Q: The target is a bacterial FHA domain-containing protein: MSTAAVMSSGFPGPDRRRHRVYVTRNTEYHFRDGFCVAVRDRRTGDFLRGHLALRRRIHGGLKFYLNGAIVPNPGDPQPGEALYFAYEGRDLVTSPLERVDRPEKVLVESYPPLS
The starting minibinder is: LNLSDVKVTKIISEDGRELYKARLPLLKTGNELVAFFRSDAEKLSDGSEVFPVTLYESDKNGKLVPLPDYKEPKEVKSYKEALEYILETYNKLQ

Modelled complex:
């Protein structure tokens, strides 16, 4: 069996590729299939119930410049850009994205129910 | 349109920034004039603030594109001046 065929049939690893963690300065935004399913405080390790990001998609990144310009990136946020969540006048902007991780299965299994 | 017609929402910020988003519907296209501005840019010793206003057009799919003649932020000294600039620009685009 060729490496290309295996990678094509299993790419990305189904359960791990469906889950991402967007890590900002103080907060982890845990996603499944492009929707936020858990939010965790990085300092305490506690999941934040009822957080405004829950059940939302990311609507891109926002780059903040020293001259005060705010430049949107409508695609996937890049490191150094804030995550932007737009929802019916309850927009949320995060601190700048530091990295995107893939959570371990045990962590995903510990996500609290959505409220 | 007058100042009361400018719909402004405060954006919730994780890192404590005071961010505002203003939206005005552009009647010709169904797009929106969108402005972002901050009150945390710089405060003068007399208590006034100097903060930039950045203008975009939002298409019907929510994609923000720069306005060609408004690529540079406009520095204003108050929230009211920000709204006046946004409304002035809106009127010019109609």
């Amino acid at each position: 069996m060729s490496t290309a065929a295996v990678m094509s049939s299993g790419f990305p690893g189904p359960d791990r590729r469906r889950h991402r963690v967007y890590v900002t300065r103080n907060t982890e935004y845990h996603f499944r299939d492009g929707f936020c399913v858990a939010v965790r405080d990085r300092r305490t390790g506690d999941f934040l119930r009822g957080h405004l990001a829950l059940r939302r998609r990311i609507h891109g990144g926002l780059k903040f410049y020293l001259n005060g310009a705010i430049v949107p990136n409508p695609g996937d946020p890049q490191p150094g850009e804030a995550l932007y969540f737009a929802y019916e006048g309850r927009d949320l902007v995060t601190s700048p994205l530091e990295r995107v991780d893939r959570p371990e299965k045990v962590l995903v299994e510990s996500y609290p129910p959505l409220s | 349109l007058n100042l009361s017609d400018v719909k402004v929402t405060k954006i919730i910020s994780e890192d404590g920034r005071e961010l505002y988003k203003a939206r005005l519907p552009l009647l010709k296209t169904g797009n929106e004039l969108v402005a972002f501005f901050r009150s945390d840019a710089e405060k003068l010793s007399d208590g006034s603030e100097v903060f930039p206003v950045t203008l975009y057009e939002s298409d019907k799919n929510g994609k923000l594109v720069p306005l060609p003649d408004y690529k540079e932020p406009k520095e204003v000294k108050s929230y009211k001046e920000a709204l006046e600039y946004i409304l002035e620009t809106y009127n010019k685009l109609q």
All structures and binding outcomes here are predictions, with no measurements behind them.

Binder Ile12 touches target Leu52 and Leu92 and makes backbone hydrogen bonds with Asp91 and Val93. Binder Ser13 grazes target Val93, and binder Pro73 meets target Ala69. What is the expected outcome of Ile12Trp+Ser13Ile+Pro73Gln?

A: Binding is likely much impaired, so the start remains the working design. Ile13 reaches target Phe64 and Val93, but Trp12 keeps only the Val93 bond and Gln73 has no steady partner. The lost contacts may explain the drop, though no single mutation can be blamed.

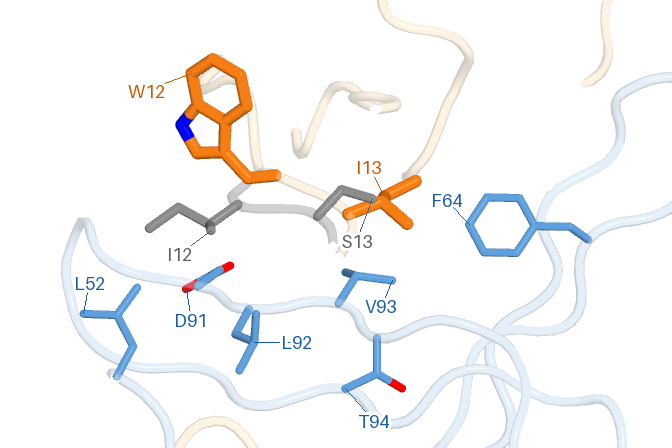
Ile12Trp and Ser13Ile, with old side chains gray, new ones orange, and target residues including Leu52, Phe64 and Val93 blue. The close-ups each come from a single predicted structure, whose polar contacts are dashed; the text follows the consensus of the predictions, so the two can differ.

Q: Binder Leu19, on the second strand, rests against target Phe64 and Val93. Does Leu19Ile compromise binding?

A: It doesn't; predicted binding strengthens, and this mutant becomes the working design. Ile19 keeps both partners and adds target Ile70. Elsewhere, binder Phe36 gains target Pro72, while binder Ile12 loses contacts. Branching closer to the backbone probably fits this hydrophobic patch better.

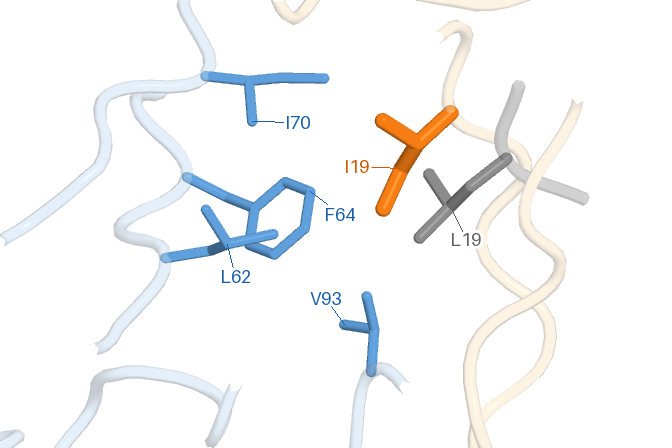
Leu19Ile beside target Leu62, Phe64, Ile70 and Val93.

Q: Binder Asp15 sits in a loop against target Ser95. Is the Asp15Arg mutant predicted to bind more strongly?

A: No, it appears to bind far more weakly, and Asp15 stays. The new arginine lies close to target Arg25, so repulsion between positive charges is a likely cause.

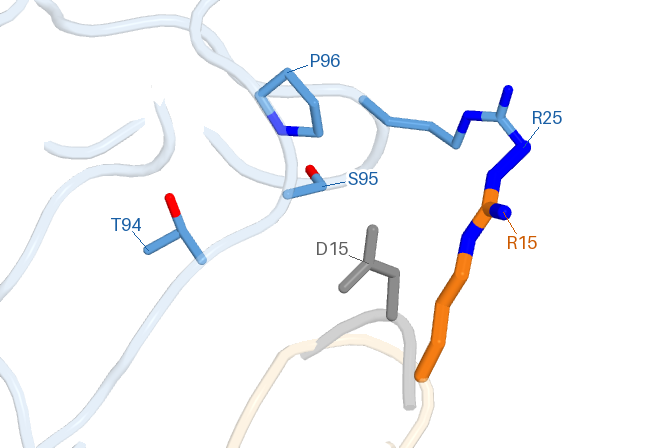
Asp15Arg with target Arg25, Thr94, Ser95 and Pro96.

Q: Binder Ser13, on the first strand, now contacts target Val93. What is the expected affinity change for Ser13Phe?

A: A large decrease, so serine is retained. This mutant cannot be placed reliably on the target, leaving no new contacts to interpret. The site may lack room for a bulky side chain, which would also fit the earlier mutant containing Ser13Ile.

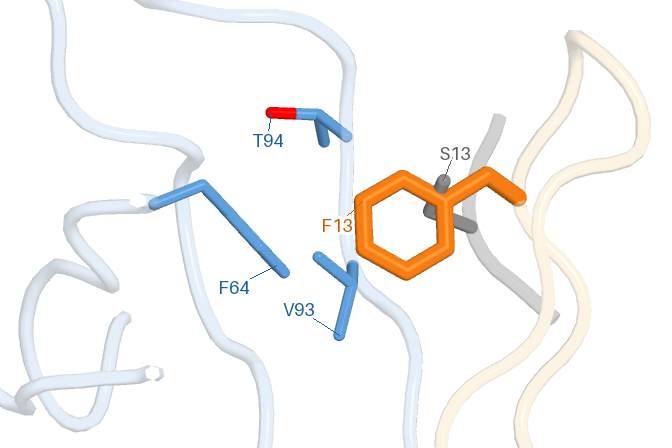
Ser13Phe with target Phe64, Val93 and Thr94.

Q: Binder Tyr56, on the fifth strand, leans on target Pro72 and hydrogen-bonds to its backbone. True or false: Tyr56Val would favor binding.

A: True, as predicted, and it joins the working design. Val56 still touches Pro72, without the hydrogen bond. Binder Thr54 now meets that proline too, binder Lys63 bonds to the backbone of target Pro74, and binder Leu64 forms a backbone hydrogen bond with target His59. Some other contacts go, but removing the large ring may let the sixth strand settle better against the target.

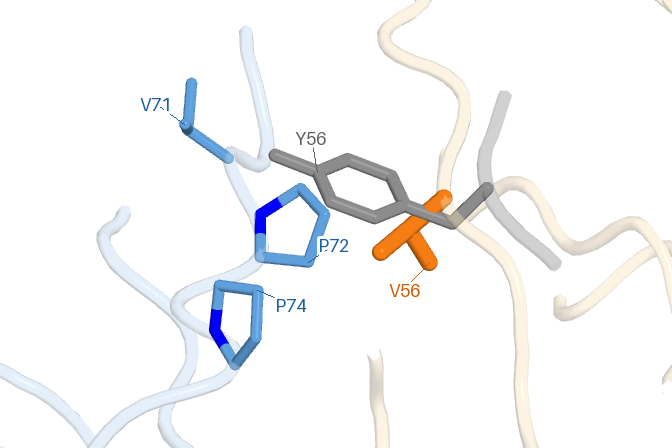
Tyr56Val near target Val71, Pro72 and Pro74.

Q: Binder Glu42, on the fourth strand, has no lasting contact with the target. Does Glu42Ile help or hurt?

A: Neither, by the prediction, so the working design is unchanged. Ile42 reaches target Asn67 and Gly68, and binder Arg38 picks up target Ile70. An asparagine and a glycine offer little hydrophobic surface, which may be why the added contact counts for little.

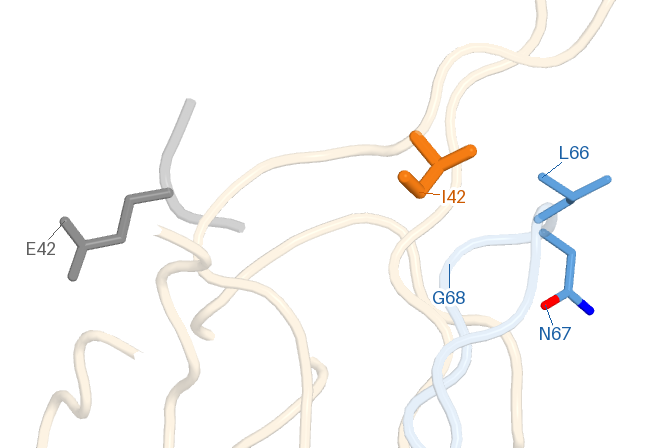
Glu42Ile near target Leu66, Asn67 and Gly68, with the old binder laid onto the new pose.

Q: Binder Thr54, on the fifth strand, touches target Pro72. How is Thr54Ala expected to compare with the working design?

A: It is likely comparable, and is not adopted here. Ala54 touches target Val71 instead. One small contact replaces another, suggesting that threonine's hydroxyl and extra methyl contribute little.

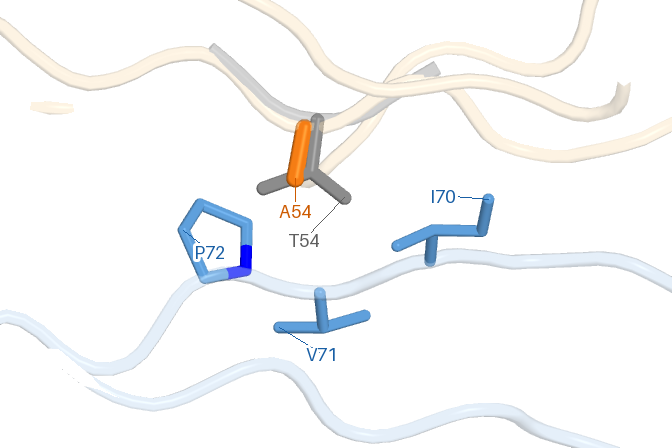
Thr54Ala beside target Ile70, Val71 and Pro72.

Q: Binder Leu64, on the sixth strand, has its backbone bond to target His59 and contacts Gly60, Pro74 and Tyr84. Tell me if Leu64Phe compromises binding.

A: Yes, predicted binding is compromised, so leucine stays. The ring touches target Pro72, Pro74 and Tyr84, but this position's bond to His59 disappears, as does the bond from binder Lys63 to target Pro74. Binder Asn61 gains a backbone bond to target His59, apparently without making up the loss. The larger residue may shift the strand.

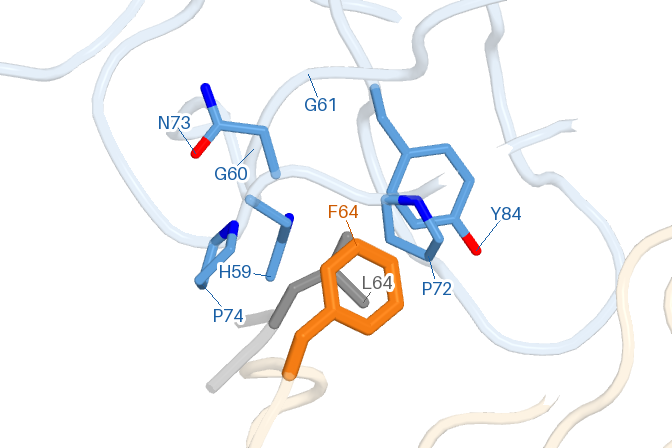
Leu64Phe among target residues including His59, Pro72, Pro74 and Tyr84.

Q: Binder Asn2 lies in a loop with no steady target partner. Is Asn2Thr predicted to bind more strongly?

A: No, it appears comparable, and Asn2 remains. Thr2 finds no partner either, so this swap between small polar residues probably leaves the interface alone.

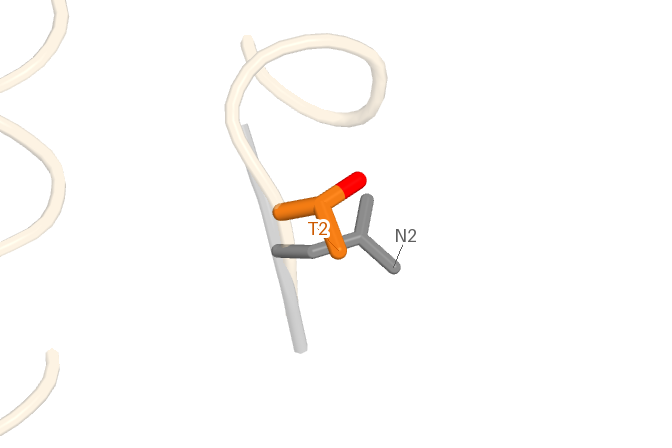
Asn2Thr, with no target residue close enough to draw.

Q: Binder Arg17, on the second strand, lies against target Phe64. Binder Glu42 still lacks a partner, and binder Thr54 touches target Pro72. What affinity change is expected for Arg17Lys+Glu42Ile+Thr54Ala?

A: An increase, and all three enter the working design. Lys17 keeps target Phe64, Ile42 meets target Asn67 and Gly68, and Ala54 only brushes target Ile70, Val71 and Pro72. Binder Arg38, Pro52 and Pro73 gain target Ile70, Gly68 and Ala69, respectively, suggesting a closer fit along that stretch. Glu42Ile and Thr54Ala are each neutral alone and Arg17Lys is untested alone, so the credit belongs to the combination.

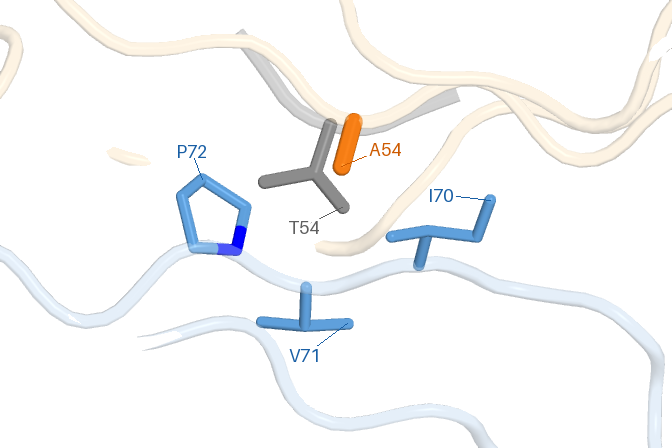
Thr54Ala in the triple mutant, with target Ile70, Val71 and Pro72.

Q: Binder Ala54 has only that light contact with the target. True or false: Ala54Leu would favor binding.

A: False; it is predicted to disfavor binding strongly, and alanine stays. Leu54 makes fuller contact with target Val71 and Pro72, so the contacts alone don't explain the drop. Since alanine and threonine are both tolerated, leucine may be too large to fit without strain.

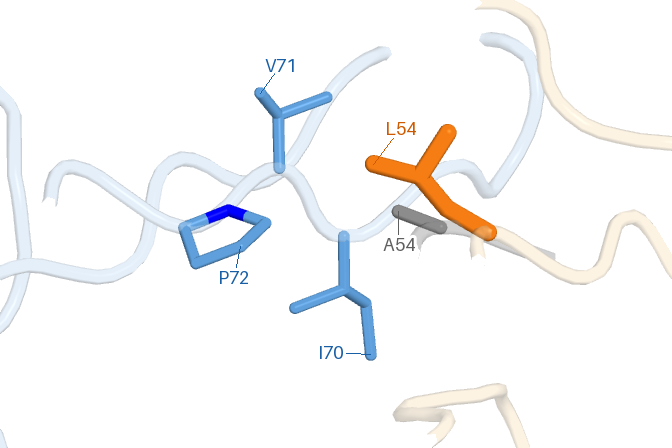
Ala54Leu alongside target Ile70, Val71 and Pro72.

Q: Binder Leu64 now rests on target Pro74 and Tyr84, still backbone-bonded to target His59. Does Leu64Ser help or hurt?

A: It hurts predicted binding greatly and is set aside. Ser64 touches only target Pro72, and binder Lys63 loses its hold on target His59 and Pro74. A small polar residue probably cannot cover the proline and tyrosine rings or keep this strand seated.

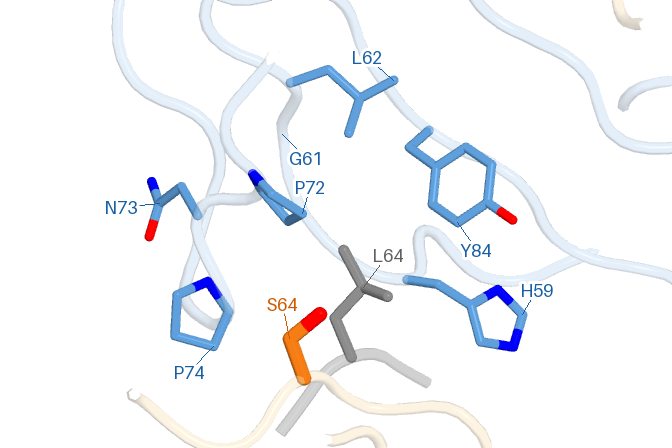
Leu64Ser with target residues including His59, Pro72, Pro74 and Tyr84.

Q: Binder Ile19 contacts target Phe64, Ile70 and Val93. On the third strand, binder Phe36 spans target Leu62, Ile70, Pro72 and Tyr84, while binder Phe37 skims target Ile70. What is the expected outcome of Ile19Val+Phe36Leu+Phe37Val?

A: Binding is likely much impaired, and the working design stands. Val19 loses target Val93, Leu36 loses target Pro72 and Tyr84, and Val37 remains marginal. The smaller side chains probably leave the hydrophobic interface underfilled, though their effects cannot be separated.

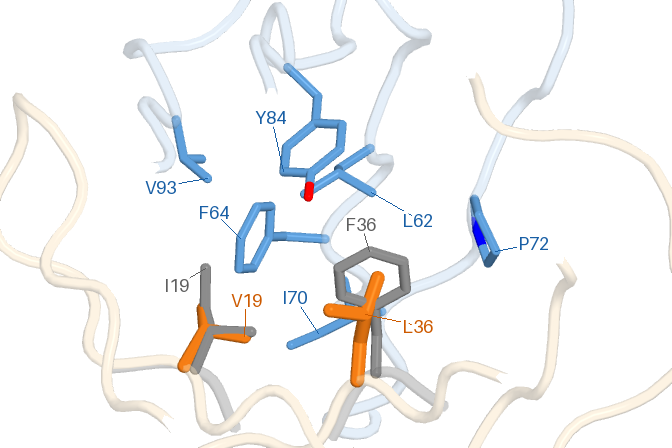
Phe36Leu and Ile19Val with target Leu62, Phe64, Ile70, Pro72, Tyr84 and Val93.

Q: Binder Leu64 still engages target His59, Pro74 and Tyr84. With Arg17Lys+Glu42Ile+Thr54Ala in place, does Leu64Phe compromise binding?

A: No, predicted binding is intact, though no better, so leucine is kept. This time the backbone bond to target His59 survives, and the residue also touches target Gly60, Leu62, Pro72, Pro74 and Tyr84. The contrast suggests that phenylalanine is tolerated when the surrounding sequence lets the strand keep its hydrogen bonds.

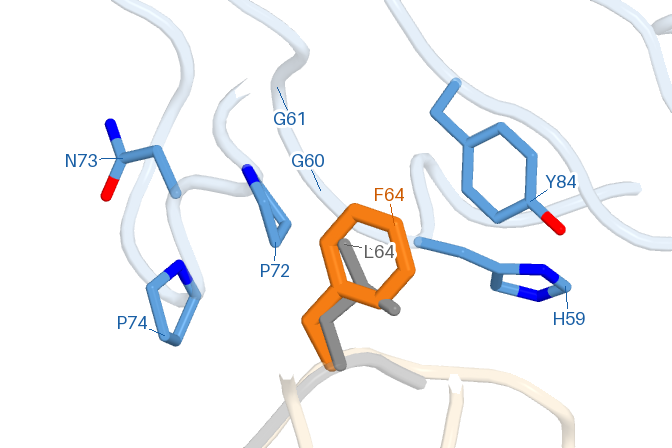
Leu64Phe in this background, near target His59, Gly60, Pro72, Pro74 and Tyr84.

Q: Binder Phe37 makes only glancing contact with target Ile70. Is Phe37Leu predicted to bind more strongly?

A: No, it appears comparable and is not carried forward. Leu37 is just as peripheral, which probably explains why either hydrophobic residue serves.

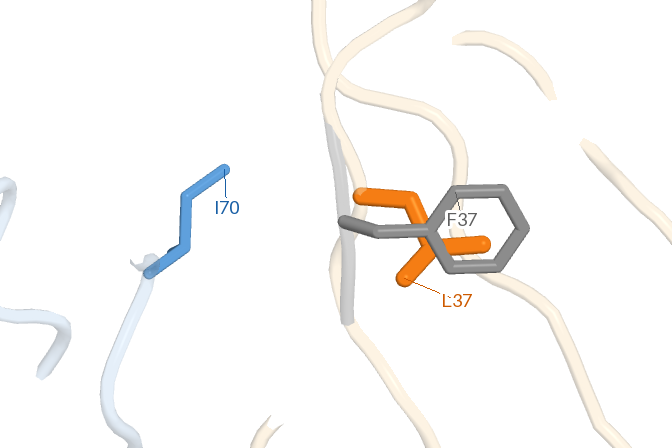
Phe37Leu near target Ile70.

Q: Binder Asp15 still sits against target Ser95. What is the expected affinity change for Asp15Tyr?

A: A decrease, so aspartate stays. Tyr15 reaches target Phe64 and Pro96, but binder Lys17 loses that phenylalanine and binder Ser13 loses target Val93. The ring may displace its neighbors. Like Asp15Arg, it also removes a negative charge that may suit nearby target Arg25.

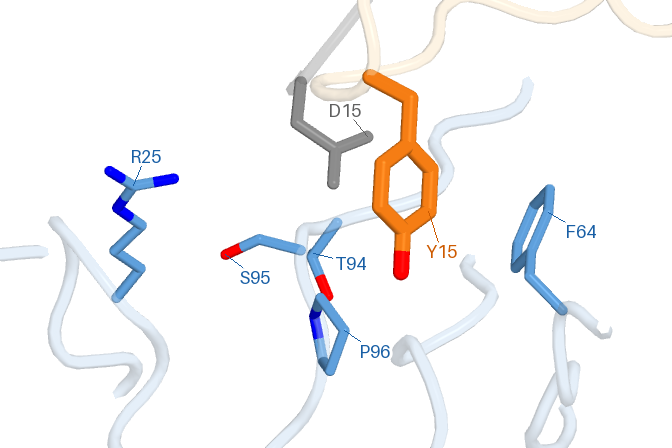
Asp15Tyr with target Arg25, Phe64, Ser95 and Pro96.

Q: Which design ranks highest overall?

A: The one carrying Arg17Lys+Leu19Ile+Glu42Ile+Thr54Ala+Tyr56Val. It is predicted to bind far better than the start, with a confidently modelled interface. Its sequence is: LNLSDVKVTKIISEDGKEIYKARLPLLKTGNELVAFFRSDAIKLSDGSEVFPVALVESDKNGKLVPLPDYKEPKEVKSYKEALEYILETYNKLQ

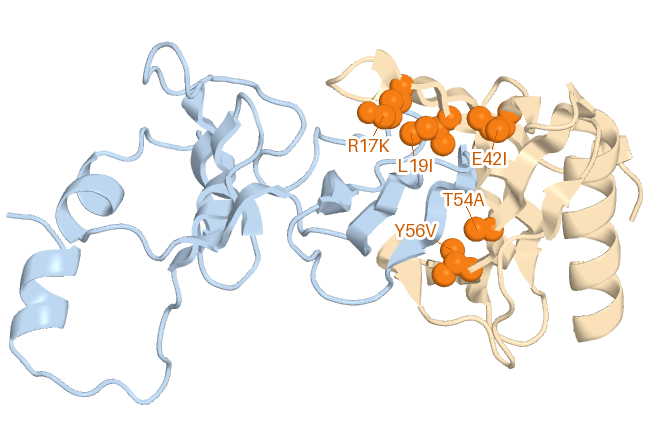
The final complex, with the target pale blue, the binder pale orange, and side chains that differ from the start as orange spheres.

Q: What does this target want from a binder?

A: The predictions favor well-fitted hydrophobic side chains at the center: binder Ile19 against target Phe64, Ile70 and Val93, and probably binder Phe36 across target Leu62, Ile70, Pro72 and Tyr84. Opposite target Val71 and Pro72, they favor compact binder residues, alanine or threonine at 54 and valine at 56. Binder position 64 suits leucine, covering target Pro74 and Tyr84 while keeping the backbone bond to His59.

Polar contacts complete the modelled interface, although no mutant tests them: binder Glu14 hydrogen-bonds to target Tyr29 and Val93, and binder Lys21 bonds to target Tyr84 and forms a salt bridge with Asp91.

The predictions also favor keeping the binder's small Ser13 and acidic Asp15, and taking Lys17, Ile42 and Ala54 together. They argue against bulk at binder positions 13 and 54, a positive charge or aromatic ring at 15, a small polar residue at 64, and shrinking 19, 36 and 37 at once.